Designing a minibinder against a Halomonadaceae transcriptional regulator

The binder covered a largely helical surface on a helix-turn-helix transcriptional regulator from Halomonadaceae. Two stretches, far apart in sequence, formed this patch, which mixed aromatic and aliphatic side chains with polar and charged ones.

Target sequence: MVDSCSRLGLMLKSYLMNFGEDRYSLLTIRNGMEIDLETSLPEEWKAEFLNRKMYIKSDIVKEAKHHITPFKWSPEEYYDSDITYLTKTYNISLGISFSINTWNSKTILTIYTNNSESQFNKNFDDMAKLHLYNLLSIFEKNQETPDYKELTLRELEVANLLKFGKTYNEISIILDLSERTVRFHTNNIVEKMNVYTVKHALFKATSMGLI

Starting minibinder, 73 residues: MKKLDEKTRNKIITSLADGRKNRNAVKLIKKSGLKDDESLRKFLKEAVEEISKEIPDFKEKFPMELFLFILNL

Co-folded model of the target and the binder:
């Protein structure tokens, strides 16, 4: 039995073979803590990646925060010795990474190649990259849990003040409400965001553009 | 069971040809009522062949199996 991420990996491997490539990693970090790494690279590579905590520490993951389109990289571009070690050990000369974020997940697909950049881009051109990027985006949105309820105007006001670090007492003064009423709205916000904590509710609401 | 009007068919094909519009293509195909795998494969195969007449190498670069996987989610 294969979950949706494993099936995606098989489809990616099959697709990449059309371009003479078969090496990928699909890193998904859900809810800040749940790591899922699907890869066609050897189990030793996967173990090294996880043992070195590269899902947090690698320059690829850090760089992915700055890109909304596919980006290329080479091992020589990074100061990080972990990337240099793994790419040299596993005979990788170039990577192309796709970063897709939802409110509760970060997904990074990386395609690894030994081809020159010019040969890789000839085979896997910008149109092919855009097709892949957009389909991955659709896949990740489909994994998203659409389980929130609309906030009232008052709840939005409270949520925005909480987001900027206001205390319940400060919010009560700003909005001319009792602290009890502020707590009531805060509890409703948490319930409507379908999470367990105020911090998580504010993160979810911010990531979805509600606040 | 799957006689798409020409306008809808052409919008889908135009959207498939442009990688930026894959979301629109998926939306239109799902609304079209083409649901069974054989009908979807046949339609996509014909569309890709048609696009390939104007865009070199499109057939080799189109992610058919991934696209079909996405349509069935």
């Amino acid at each position: 039995m294969v979950d949706s991420c494993s099936r995606l990996g098989l489809m990616l491997k099959s697709y990449l073979m059309n371009f003479g490539e078969d090496r990928y990693s699909l890193l998904t970090i859900r809810n800040g803590m749940e790591i899922d790494l699907e890869t066609s690279l050897p189990e030793e590579w996967k173990a090294e990646f996880l043992n070195r905590k590269m899902y947090i520490k690698s320059d690829i993951v850090k760089e992915a925060k700055h890109h909304i389109t596919p980006f290329k990289w080479s091992p020589e571009e990074y100061y990080d010795s972990d990337i240099t070690y793994l790419t040299k050990t596993y005979n990788i000369s170039l990577g192309i990474s796709f970063s897709i974020n939802t409110w509760n997940s970060k997904t990074i697909l990386t395609i690894y190649t030994n081809n020159s950049e010019s040969q890789f881009n000839k085979n896997f051109d910008d149109m092919a990259k855009l097709h892949l990027y957009n389909l991955l985006s659709i896949f990740e949105k489909n994994q998203e849990t659409p389980d929130y309820k609309e906030l009232t105007l008052r709840e939005l006001e409270v949520a925005n003040l909480l987001k900027f670090g206001k205390t319940y007492n400060e919010i009560s003064i700003i909005l001319d409400l009792s602290e009890r009423t502020v707590r009531f709205h805060t509890n409703n916000i948490v319930e409507k965001m379908n999470v367990y904590t105020v911090k998580h509710a504010l993160f979810k609401a911010t990531s979805m553009g509600l606040i | 069971m799957k006689k798409l009007d020409e306008k809808t068919r052409n919008k889908i094909i135009t959207s498939l040809a442009d990688g930026r519009k894959n979301r629109n293509a998926v939306k239109l195909i799902k609304k079209s009522g083409l649901k069974d795998d054989e009908s979807l494969r046949k339609f996509l195969k014909e569309a890709v062949e048609e696009i390939s007449k104007e865009i070199p190498d499109f057939k080799e670069k189109f992610p058919m199996e991934l696209f079909l996987f996405i349509l069935n989610l």

The binder's second helix and the loop before it lay along the target from Leu130 to Ile138. A later loop reached target Tyr15, Phe19, Asp125 and His131, while the fourth helix covered target Met11, Leu135 and Phe139. All structures and outcomes here were computed, and none was confirmed by experiment. Each design changed the best binder so far, called the working design.

The first design, E60R, came out ahead in the prediction. In the binder's later loop, Glu60 had only grazed target Asn18 and Phe19. Arginine packed against both and formed hydrogen bonds with Asn18 involving the backbone of each partner. Its long side chain and hydrogen-bond donors probably suited this pairing of a ring and a polar residue. The working design took on Arg60.

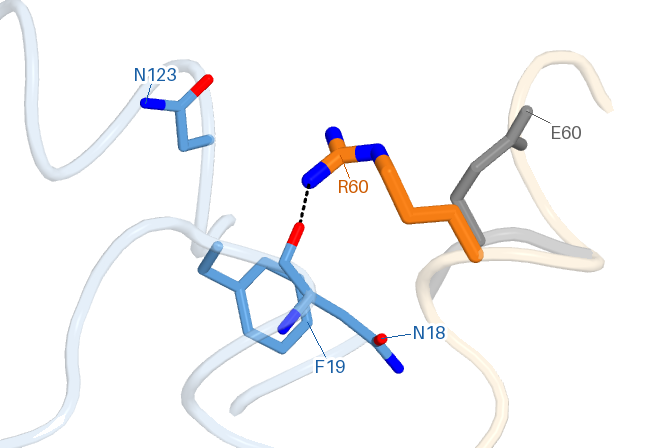
E60R is shown with the old side chain gray, the new one orange, and target Asn18, Phe19 and Asn123 blue. These views use one predicted model apiece and draw its polar contacts as dashes; some don't hold up in repeat predictions, and the text doesn't count them.

E65T, in the fourth helix, fell far behind in the prediction. The binder's Glu65 had lightly touched target Met11, and with threonine no reliable arrangement of the complex emerged. So small a contact did not explain the loss, although the missing negative charge may have mattered.

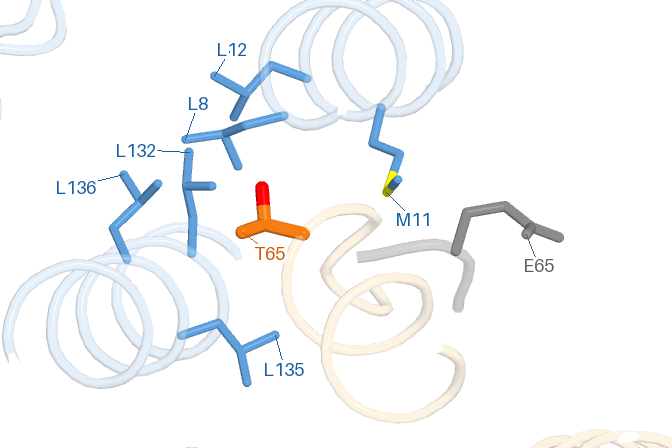
E65T is overlaid on the earlier pose near target Leu8, Met11 and Leu135.

Pairing L16Y in the first helix with V26A in the second left the design far behind. The original residues had just brushed target His131 and Ile138, respectively, yet the variant could not be placed with confidence. Adding bulk at one site and removing it at another perhaps disturbed the binder's own packing, but the effects could not be separated.

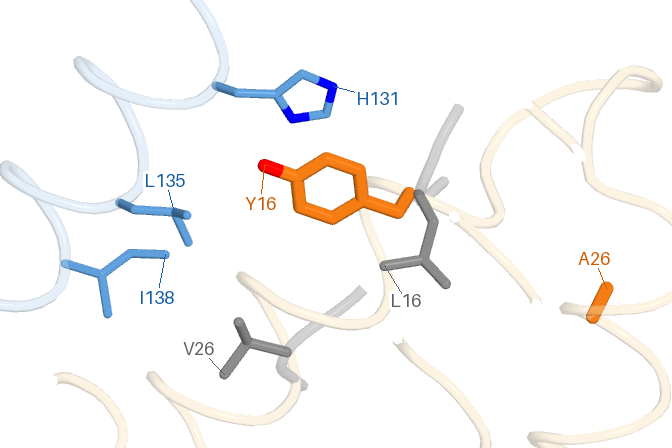
L16Y and V26A are overlaid on the earlier pose beside target His131, Leu135 and Ile138.

A design carrying R60Q and F69R also came out far behind, with its position on the target uncertain. Binder Arg60 had engaged target Asn18 and Phe19, while Phe69 on the fourth helix had rested against target Ser4, Arg7, Met11 and Phe139. Either shortening the loop side chain or replacing the ring with a positive charge near target Arg7 could have been responsible.

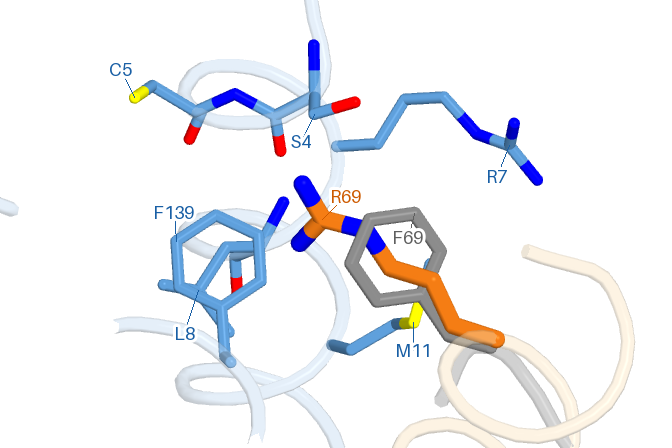
F69R is overlaid on the earlier pose among target Ser4, Arg7, Met11 and Phe139.

G19A, in the loop before the second helix, finished about level in the prediction. Alanine kept glycine's backbone hydrogen bond to target Asn134 and added packing against target Leu130 and His131. However, binder Asn22 lost its hydrogen bond to the His131 backbone and its packing against target His131 and Leu135. Gains and losses apparently cancelled, and the working design kept Gly19.

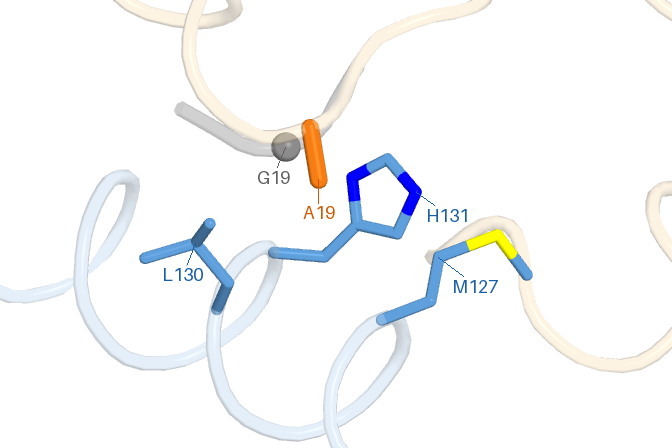
G19A appears with target Met127, Leu130 and His131.

The prediction put P63D far behind. The binder's loop proline had nestled against target Tyr15, His131 and Leu135, whereas aspartate gave no dependable binding geometry. Burying a carboxylate there was probably costly, and the loop may also have needed proline's rigidity.

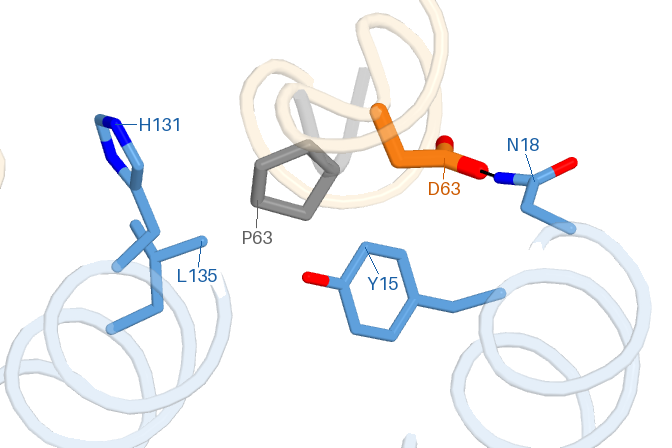
P63D appears with target Tyr15, His131 and Leu135.

Together, N22V and L66K came out far behind. On the second helix, Asn22 had hydrogen-bonded to target His131, and on the fourth, Leu66 had leaned against target Leu135. The variant had no trustworthy placement. Valine's side chain could not supply those hydrogen bonds, and lysine brought charge to a hydrophobic contact, so either substitution might have done the damage.

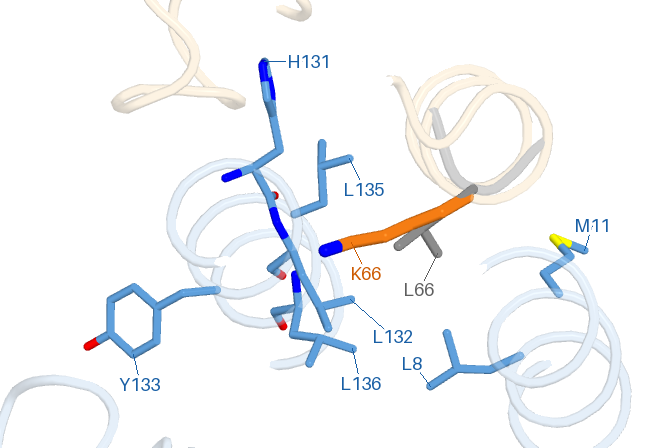
L66K is overlaid on the earlier pose near target Leu132, Leu135 and Leu136.

F67M left the prediction essentially unchanged. On the fourth helix, methionine packed against target Leu135 as phenylalanine had, suggesting that a flexible hydrophobic chain could stand in for the ring. Elsewhere, binder Asn22 lost packing with target His131, and binder Phe69 with target Ser4. The working design retained Phe67.

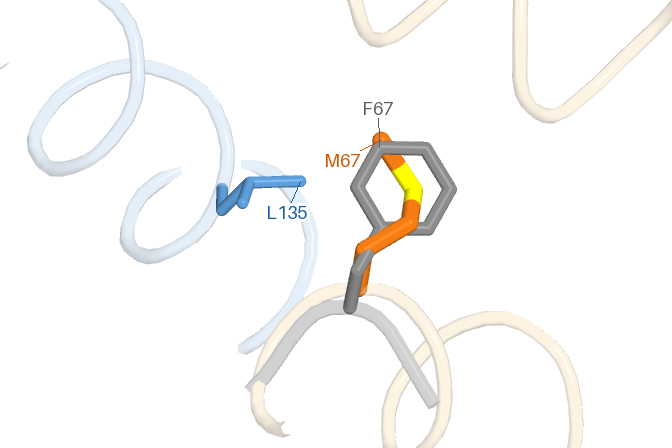
F67M appears beside target Leu135.

With I70V, also on the fourth helix, the design moved ahead in the prediction. Isoleucine had contacted target Leu135, Ile138 and Phe139, and valine, one carbon smaller, kept Leu135 and Ile138 only. The contacts did not explain the gain, though a smaller hydrophobic group may have let the helix settle more comfortably. Val70 joined Arg60 in the working design.

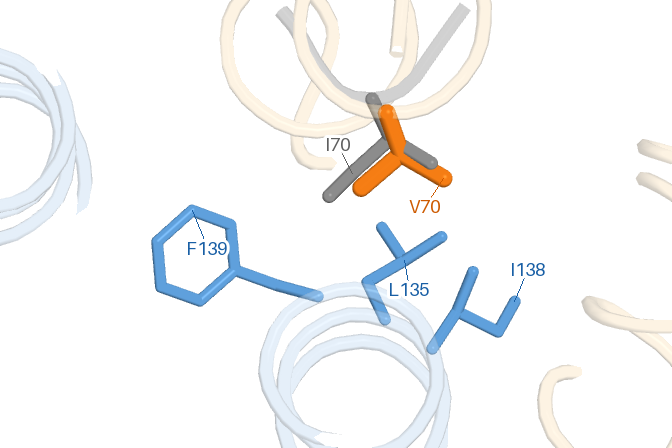
I70V appears with target Leu135, Ile138 and Phe139.

E65Q landed far behind this working design. Binder Glu65 now packed against target Met11, but with glutamine the complex could not be modelled confidently. Because the two side chains were nearly the same size, the result pointed toward a role for the negative charge.

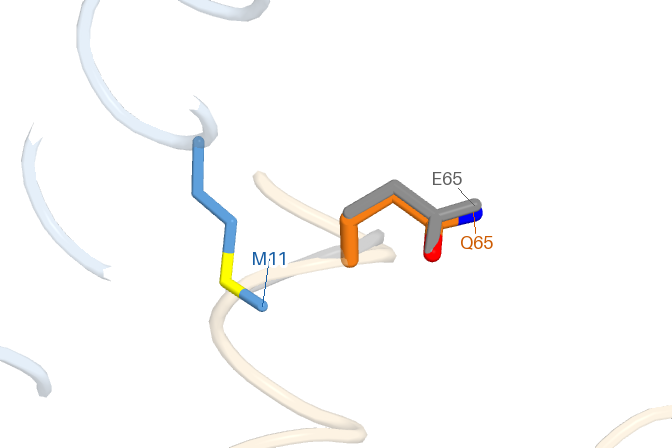
E65Q appears beside target Met11.

Reversing that charge with E65R likewise put the design far behind. Arginine was long enough in principle to replace glutamate against target Met11, yet no convincing complex formed in the prediction. Threonine, glutamine and arginine all lacked the carboxylate, which thus seemed important for reasons the contacts did not reveal.

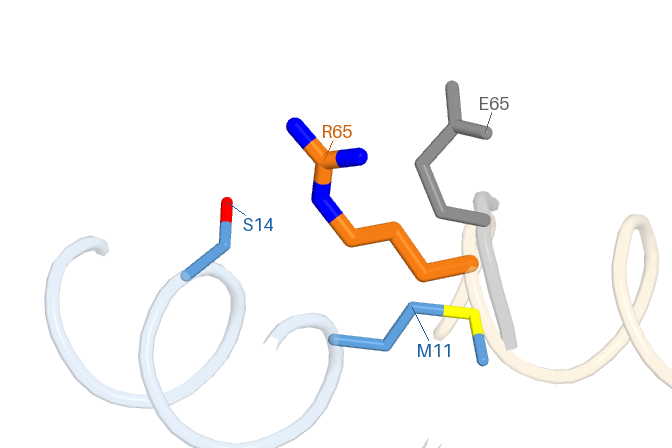
E65R is overlaid on the earlier pose near target Met11 and Ser14.

Combining E65R with F67P also came out far behind. The original residues had packed against target Met11 and Leu135, respectively, and the variant's placement was unresolved. Proline could have distorted the fourth helix, but E65R alone had already caused a large loss, so proline's own effect remained unknown.

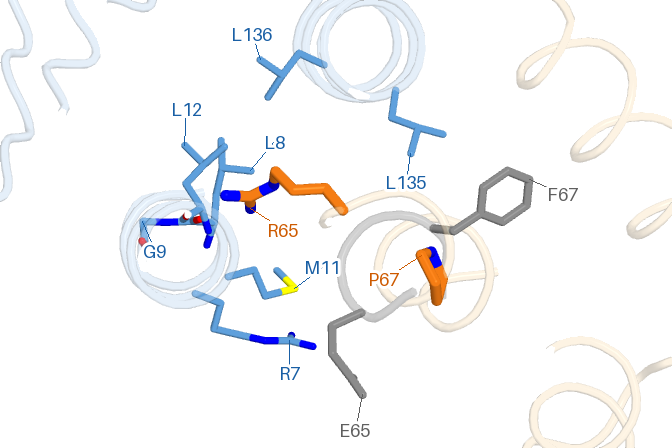
E65R and F67P are overlaid on the earlier pose near target Leu8, Met11 and Leu135.

A17K in the first helix and R23Q in the second together came out ahead in the prediction. Binder Ala17 had skimmed target Met127 and His131, and lysine skimmed only His131. Glutamine packed against target Ile138, which arginine had hardly reached in the working design, while binder Val70 lost contact with target Leu135. A neutral side chain may have sat more easily against the hydrophobic Ile138, but neither substitution was tested alone. Both were carried forward.

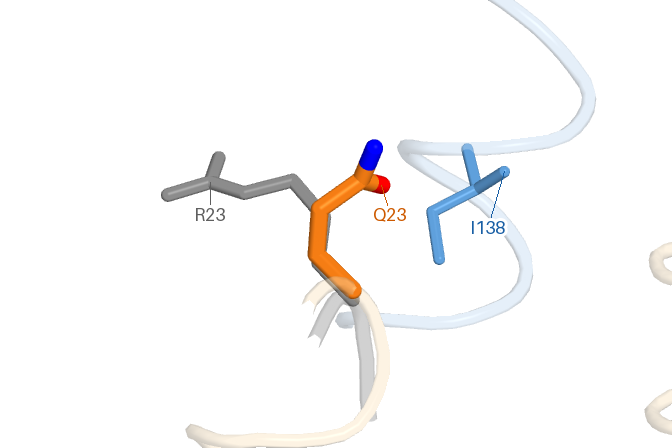
R23Q appears beside target Ile138.

R60E, restoring the starting residue, dropped the design far behind. Arginine's hydrogen bonds with target Asn18 disappeared, and its packing against target Asn18 and Phe19 dwindled to a glancing touch. This mirrored the first design and supported the inference that those contacts made arginine valuable.

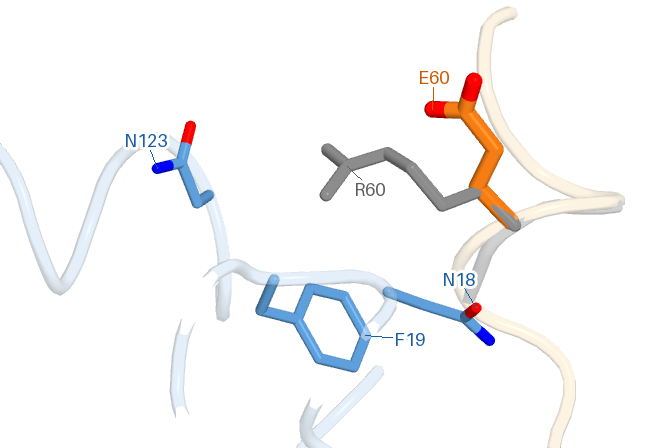
R60E appears with target Asn18, Phe19 and Asn123.

In the same loop, F62M came out far behind in the prediction. Binder Phe62 had lain against target His131, and methionine left the binding mode in doubt. A flat, rigid ring may have been needed against the histidine or to shape the loop, even though the same exchange had been tolerated at binder position 67.

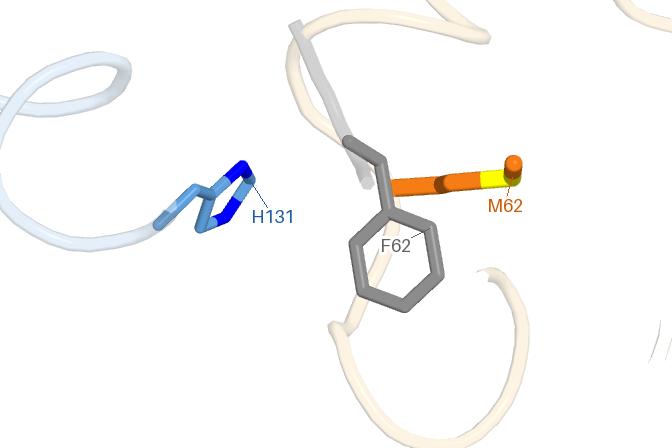
F62M appears beside target His131.

L16R sent the design far behind as well. Leu16, on the binder's first helix, had made only marginal contact with target His131, yet with arginine the binder found no credible position. The interface offered little explanation. Since the design containing Tyr16 had also suffered, leucine may have supported the binder's own fold.

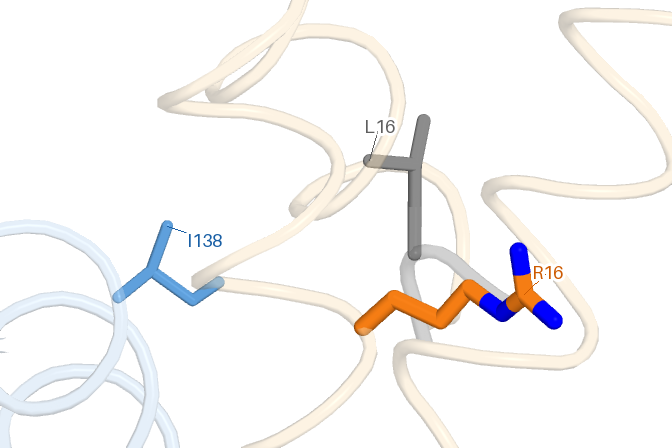
L16R is overlaid on the earlier pose near target Ile138.

The best design overall carried A17K, R23Q, E60R and I70V. It came out far ahead of the starting binder in the prediction, and its interface was modelled with confidence.

Final sequence: MKKLDEKTRNKIITSLKDGRKNQNAVKLIKKSGLKDDESLRKFLKEAVEEISKEIPDFKRKFPMELFLFVLNL

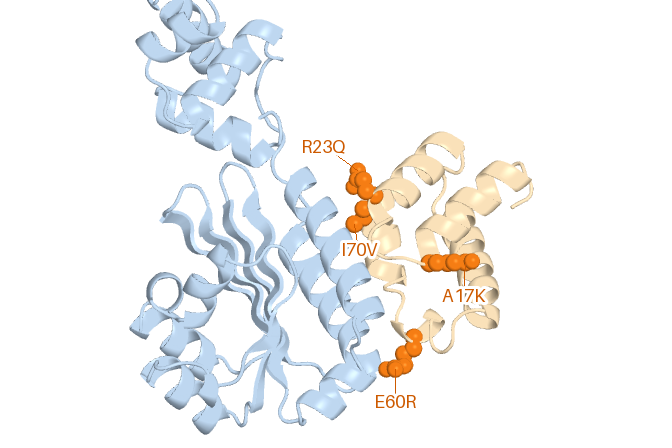
The final complex shows the target in pale blue and the binder in pale orange, with side chains that differ from the start as orange spheres.

Against this target, the predictions favored a binder loop with Arg60 reaching target Asn18 and Phe19, aromatic Phe62 against target His131, and Pro63 against target Tyr15 and Leu135. They favored a hydrophobic face on the fourth helix, with valine preferred to isoleucine at position 70 and either phenylalanine or methionine at 67, alongside glutamate at 65. Binder Lys17 and Gln23 were favored as a pair. The best design also kept a salt bridge from binder Lys61 to target Asp125, which was never tested, and the binder's hydrogen-bonding Asn22 and hydrophobic Leu66 and Phe69, which were changed only in pairs.

The predictions argued against placing an acidic residue at binder position 60 or 63, giving up the ring at 62, or removing the carboxylate at 65. They also counselled caution about positive charge on the hydrophobic face and about replacing binder Leu16, since a residue that scarcely touched the target was not necessarily free to change.